# Fitting a minibinder to a helical face of a bacterial mobilisation protein

The site on this bacterial mobilisation domain-containing protein posed a problem of mixed chemistry. Its helices displayed leucine, isoleucine, valine and methionine right beside charged and amide side chains. Covering such a surface means shielding nonpolar groups from water while leaving polar groups a partner or access to solvent.

Target sequence: MADKVHCIRKTLRLMPEEAKILAKKACDNGMNEAEYIRLLISQKPNDYPEVRKILKELINEVNRIGININQIVFNNNAGLYSKEDKTQLIAYMRKLNQKVDEAVVKIGNQ

Starting sequence of the 89-residue minibinder: NPLKRAMNRVLDAIADSDANKVDLNATLTRNADGDFDLDVDLVLSNADDADADDDAGRQRLRIHVTTKDKDAAILWFGLLQQFASFRRQ

Modelled complex:
């Protein structure tokens, strides 16, 4: 059941083939039909499934940076960071930078 | 891609520096045209030898990027925010 945010009901009549296409597209995008229609109304190209996957992977890697940062802060009781820790963080941030660029290029070229 | 280039400039500056103090501040604002302005201010310094009357031994990099892409702006701002919290003790 949808939560309390979506309170206005609209009723649509579709041809049978239109209903099948809507169901398939919503399923392929991992959402129900109402969610998919709301997505189409917003007209956001960055809602393609491949972009969503890249963003999900990016969110997961950002969470891992938070975990690594906590380990580095904990180990820094003496106020020192190793060159290795700095190098690892920079390499991680370059990887995330590349993943975000891949998402933006895909959106911008469509 | 100016956001990618801006992040690489920040990371290059940090990687190439022997500074032991990294101050990174980033802001994301929506301007009057509805676009997104990302402003980055990076200061690299040595935390103590303090004779610093001036900015001796201090390096500063300021970057301004405007983009129409809300999702990209939010993602790069989030990356910068995570990096800024790295230097918090």
């Amino acid at each position: 059941m949808a939560d309390k945010v979506h309170c206005i009901r609209k009723t649509l009549r579709l041809m049978p083939e239109e209903a099948k296409i809507l169901a398939k597209k919503a399923c392929d995008n991992g959402m129900n039909e109402a969610e998919y229609i709301r997505l189409l109304i917003s007209q956001k190209p960055n809602d393609y499934p491949e972009v969503r996957k890249i963003l999900k992977e990016l969110i997961n890697e950002v969470n891992r940076i938070g975990i690594n940062i906590n380990q580095i802060v904990f180990n820094n009781n003496a106020g020192l960071y190793s060159k290795e820790d700095k190098t690892q963080l920079i390499a991680y941030m370059r990887k995330l930078n590349q993943k975000v660029d891949e998402a933006v290029v895909k959106i911008g070229n469509q | 891609n100016p956001l990618k280039r801006a992040m690489n400039r920040v990371l290059d500056a940090i990687a190439d520096s022997d500074a032991n103090k990294v101050d990174l501040n980033a802001t994301l604002t929506r301007n009057a045209d509805g676009d997104f302005d990302l402003d980055v201010d990076l200061v690299l310094s040595n935390a103590d030898d303090a004779d610093a009357d001036d900015d001796a031994g201090r390096q500063r990099l300021r970057i301004h990027v405007t983009t129409k892409d809300k999702d990209a702006a939010i993602l790069w701002f989030g990356l910068l925010q995570q990096f800024a919290s790295f230097r918090r003790q």

The binder met the site mainly through two helices. Each design below made one substitution in the parent sequence, meaning the best sequence up to that point. All structures and outcomes described here were predicted by a structural model and, though plausible, remain unverified by experiment.

## The two contact helices

The substitution A15->W, in binder helix 1, underperformed the starting sequence in silico. Alanine had rested against target I90, whereas the tryptophan design could not be placed reliably on the target. The rigid indole may have been too bulky for this spot.

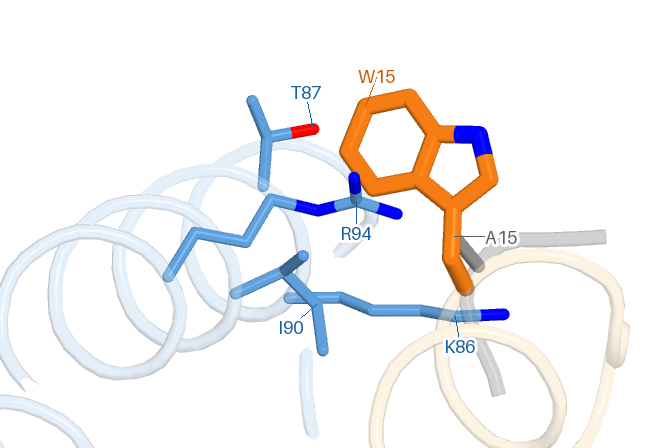
A15->W near target K86, T87, I90 and R94, with the old side chain gray, the new one orange and target residues blue. These views use one predicted model apiece and draw its polar contacts as dashes; only those that persist from model to model count as bonds in the text.

With W76->Y in helix 2, the design was less likely to bind, by the model. Tryptophan had hydrogen-bonded to target N97 while lying against V100, D101 and V104. The variant yielded no dependable pose, perhaps because tyrosine's smaller ring and differently placed donor could not do both jobs.

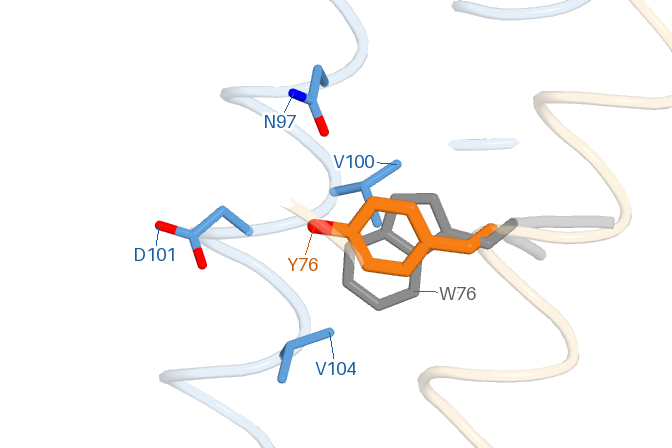
W76->Y beside target N97, V100, D101 and V104.

## The start of helix 2

D71->I was superior by the score and was carried forward. Aspartate had touched target N46 and formed a hydrogen bond with it. Isoleucine gave up that bond, kept the contact and also reached target I107, suggesting that extra nonpolar coverage was worth more here than a charged hydrogen-bonding group.

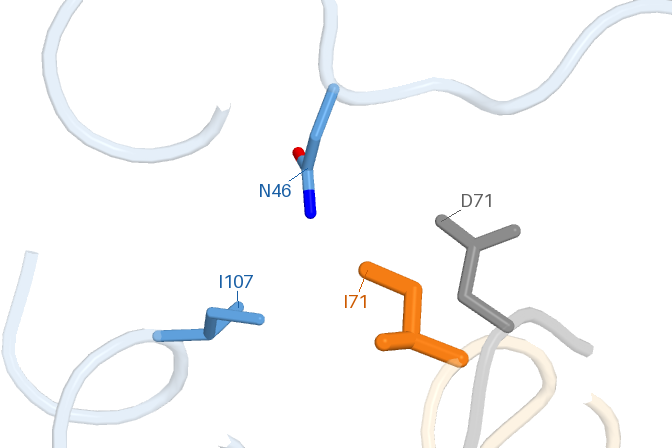
D71->I with target N46 and I107.

In the adjoining loop, D69->N scored level with the new parent sequence and was not kept. Both side chains only grazed target V104, so the charge probably had little bearing on the interface.

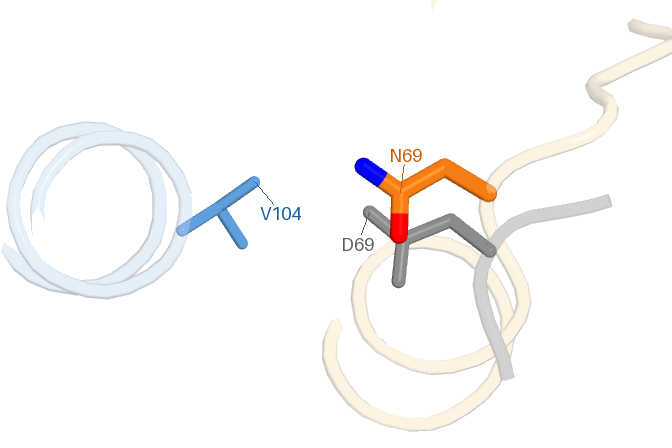
D69->N near target V104.

## Along the helical faces

A15->R was expected to bind about as well as the parent sequence, so alanine stayed. Arginine preserved the contact with target I90 but brought positive charge close to target R94. Elsewhere, binder Q89 gained contact with target V73 while binder L11 lost target I90, changes that may have offset one another.

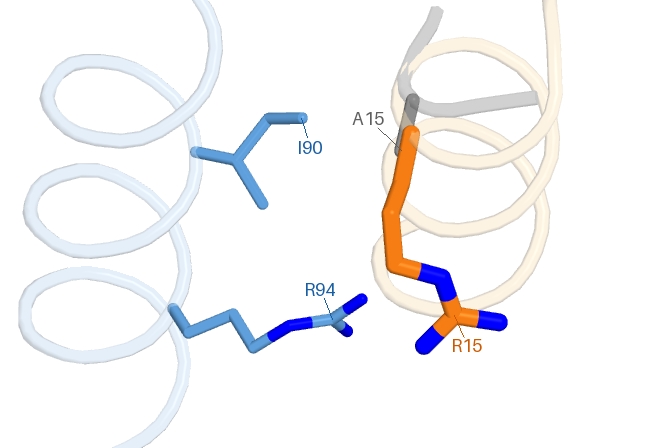
A15->R beside target I90 and R94.

Late in helix 2, F86->I made no appreciable difference in silico and was set aside. Although F86 had lain against target I69, Y81 and L89 in the starting model, in this parent it merely brushed target N70. Isoleucine met target I69, and binder Q89 met target V73, but these additions apparently counted for little.

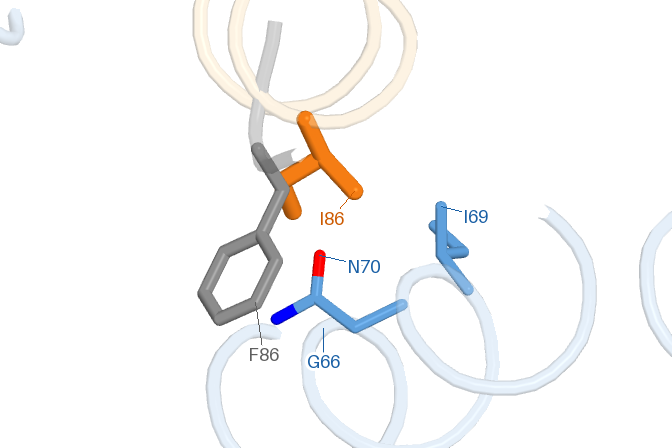
F86->I with target G66, I69 and N70.

Q82->I, a turn earlier, was neither superior nor inferior by the score and was not adopted. Glutamine had no persistent target contact in the parent sequence, and isoleucine only skimmed target V62, probably burying too little surface to matter.

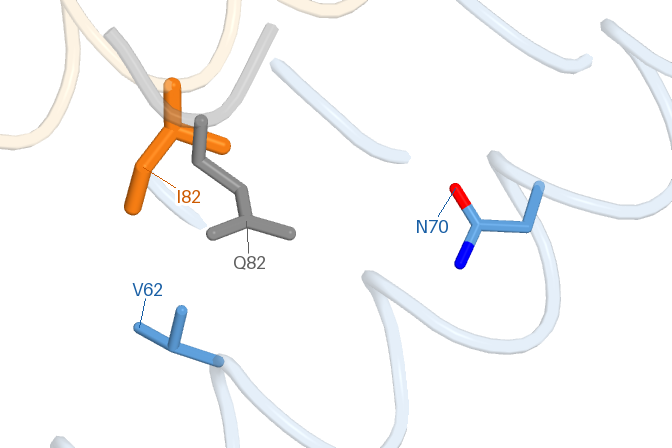
Q82->I near target V62 and N70.

The model rated F83->V about as likely to bind as the parent sequence, which was retained. Phenylalanine had covered target L89 and M93, while valine reached only M93. New contacts from binder N20, L79 and F86 to target L80, V100 and M93, respectively, may have compensated.

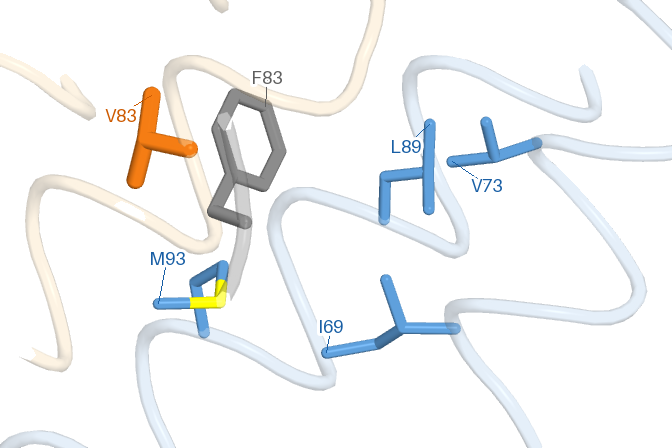
F83->V with target I69, V73, L89 and M93.

Back in helix 1, L11->V was expected to give a weaker binder and was dropped. Valine still touched target I90, M93 and R94, as leucine had, but binder I14 lost its packing against target K86, and binder L79 lost target M93. The shorter, beta-branched residue, which generally suits helices less well, may have shifted how the binder sat.

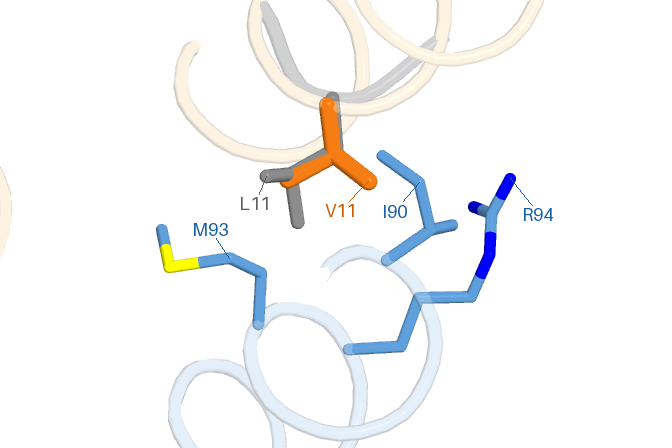
L11->V with target I90, M93 and R94, the old binder laid onto the new pose.

F86->W, in helix 2, outperformed the parent sequence in silico and joined I71 in subsequent designs. Where phenylalanine had only brushed target N70, tryptophan hydrogen-bonded to it and settled against target G66, I69, M93 and L96. Glycine's lack of a side chain plausibly left room for the indole, which offered both the breadth and the NH donor that phenylalanine and isoleucine lacked.

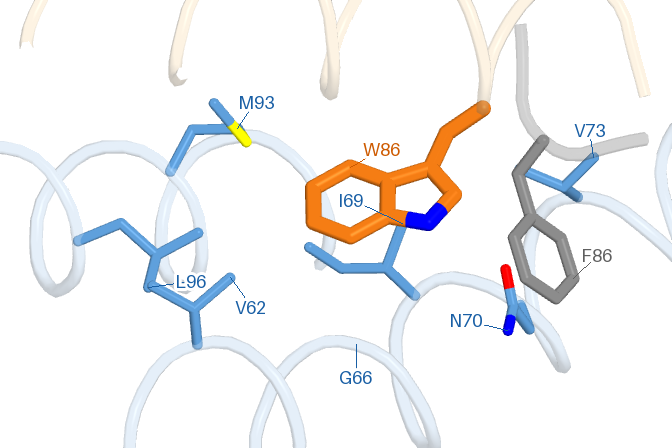
F86->W among target V62, G66, I69, N70, V73, M93 and L96.

## Behind the contact surface

V22->I, in strand 1, left the score essentially unchanged and was not retained. Neither residue held a steady contact with the target, so the added carbon had no evident way to contribute directly. A backbone hydrogen bond appeared between binder A19 and target K86, without a net benefit.

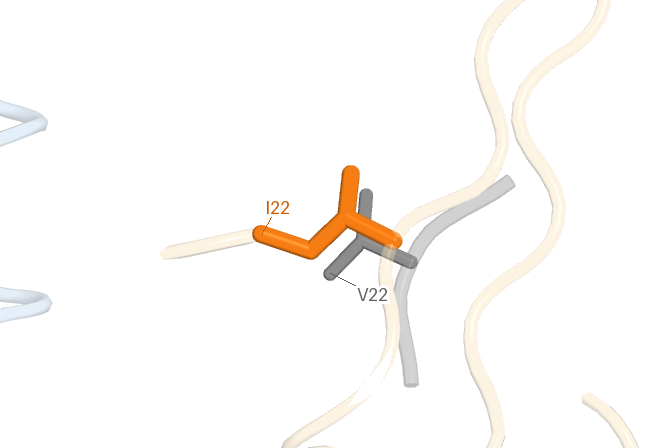
V22->I, with no target residue close enough to draw.

The helix 2 substitution L80->F performed on a par with the parent sequence in silico, and leucine remained. Neither side chain consistently reached the target, which probably left the ring nothing to cover. Binder M7 did pick up a contact with target M93.

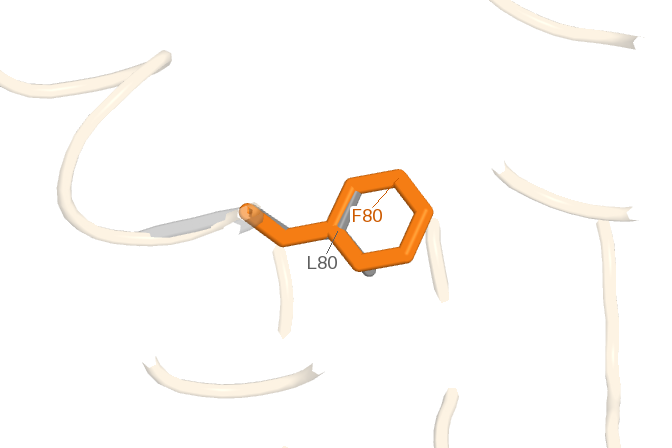
L80->F, with no target residue within drawing range.

## Around target M93, R94 and N97

N8->S, in helix 1, gave an expected binder of similar strength and was not carried forward. Asparagine had hydrogen-bonded to target R94 and N97, whereas the shorter serine reached only N97. The bond to R94 therefore seemed dispensable.

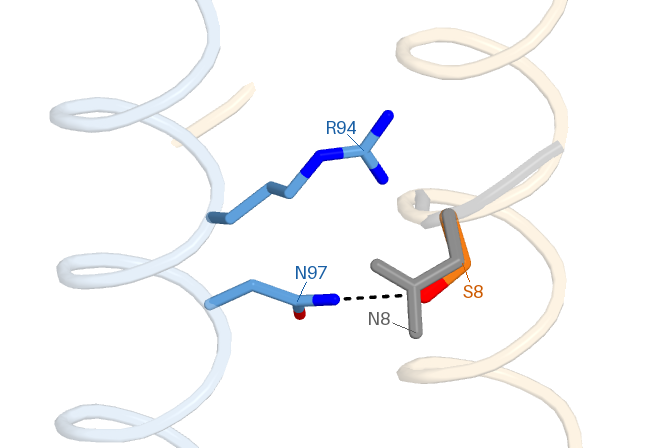
N8->S beside target R94 and N97.

At the same position, N8->D tied with the parent sequence by the score and did not replace it. Aspartate kept the bond to target N97 and formed a salt bridge with target R94. However, binder K4 lost its salt bridge to target D101 and exchanged its hydrogen bond to target Q98 for simple packing, so one ion pair may just have replaced another.

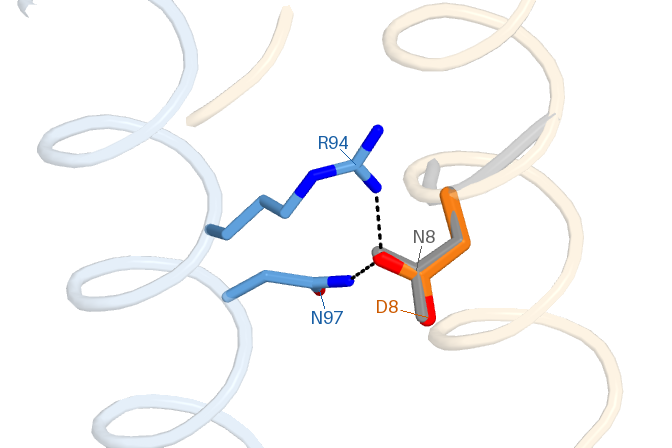
N8->D with target R94 and N97, the old binder superimposed on the new pose.

In helix 2, F83->W was no more or less likely to bind, by the model, and phenylalanine stayed. The larger ring held target M93 but lost L89, while binder W86 lost its own contact with M93. The two tryptophans may have competed for the same surface.

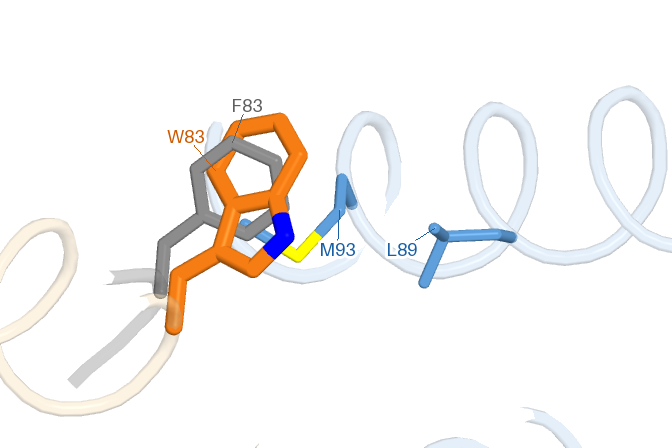
F83->W against target L89 and M93.

A15->E, in helix 1, matched the parent sequence in silico and was left out. Glutamate retained alanine's contact with target I90 and added a salt bridge to target R94. Since arginine had also been neutral, charge here seemed to matter little, perhaps because water screened it.

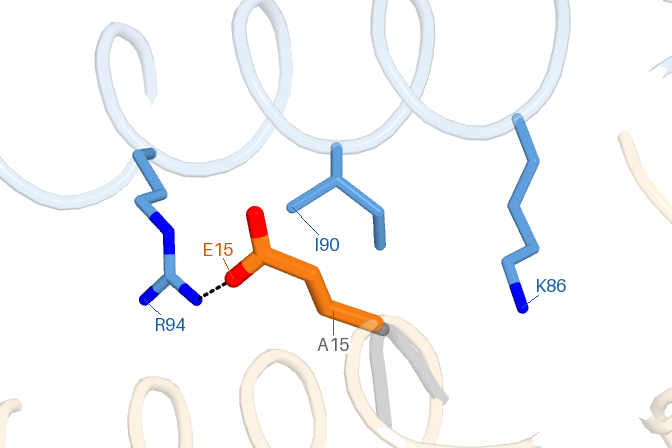
A15->E near target K86, I90 and R94.

## The end and middle of helix 2

R87->L was expected to make a stronger binder and entered the parent sequence. Arginine had lain against target Y81 and hydrogen-bonded to it, whereas leucine made only glancing contact with target L89. These contacts did not explain the gain, although avoiding the cost of partly burying a charge was one possibility.

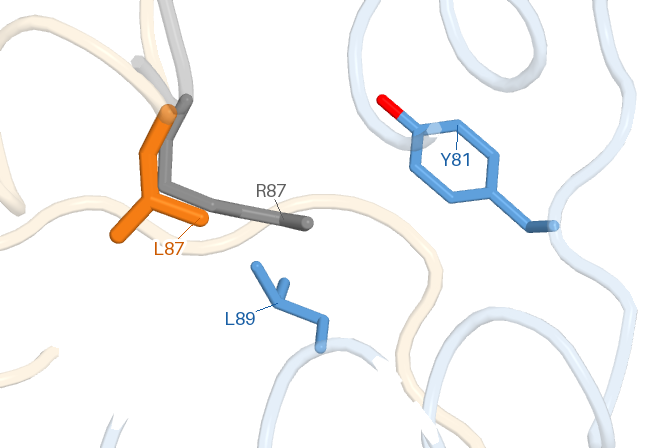
R87->L with target Y81 and L89.

The design with L79->S was far inferior by the score and was discarded. Leucine had nestled against target M93, L96 and V100, while serine scarcely reached the latter two. Binder K4 and W76 lost hydrogen bonds to target N97, and binder N8 lost its bond to target R94. Binder A19, W76 and W86 gained interactions with target K86, N97 and V62, respectively, but these did not compensate. A small polar residue probably left a gap over the nonpolar patch and unsettled both helices.

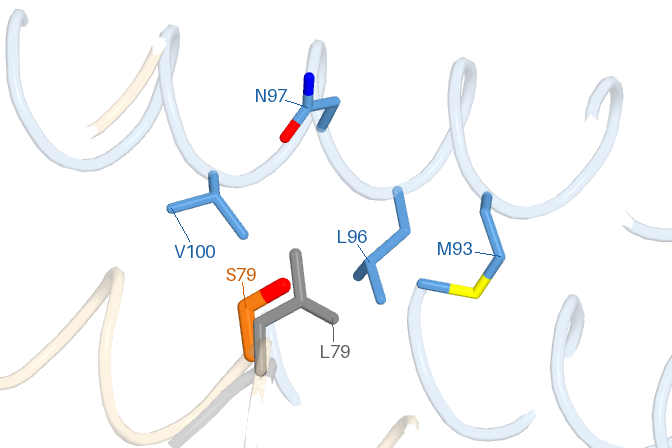
L79->S among target M93, L96, N97 and V100.

## The interface as a whole

The best design combined D71->I, F86->W and R87->L, and it outperformed the starting sequence in silico by a wide margin.

Final sequence: NPLKRAMNRVLDAIADSDANKVDLNATLTRNADGDFDLDVDLVLSNADDADADDDAGRQRLRIHVTTKDKIAAILWFGLLQQFASWLRQ

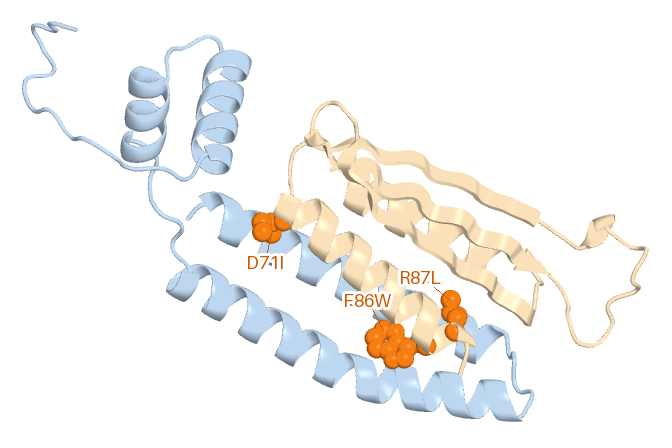
The final complex, with the target pale blue, the binder pale orange and side chains that differ from the start as orange spheres.

The predictions favored a nonpolar stripe along binder helix 2, with isoleucine at 71 against target I107 and leucine at 79 over target M93, L96 and V100, supported by binder A72, L75 and F83. They favored tryptophan at 76 and 86, where the rings combined packing with hydrogen bonds to target N97 and N70, and leucine over arginine at 87. On helix 1 they preferred leucine at 11, flanked by binder K4, N8 and D12, which partnered the polar strip of target R94, N97, Q98 and D101.

By the model, binder positions 8 and 83 tolerated variation, and extra salt bridges to target R94 brought no gain. The changes to avoid were tryptophan at 15, valine at 11, tyrosine at 76 and, above all, a small polar side chain such as serine at 79.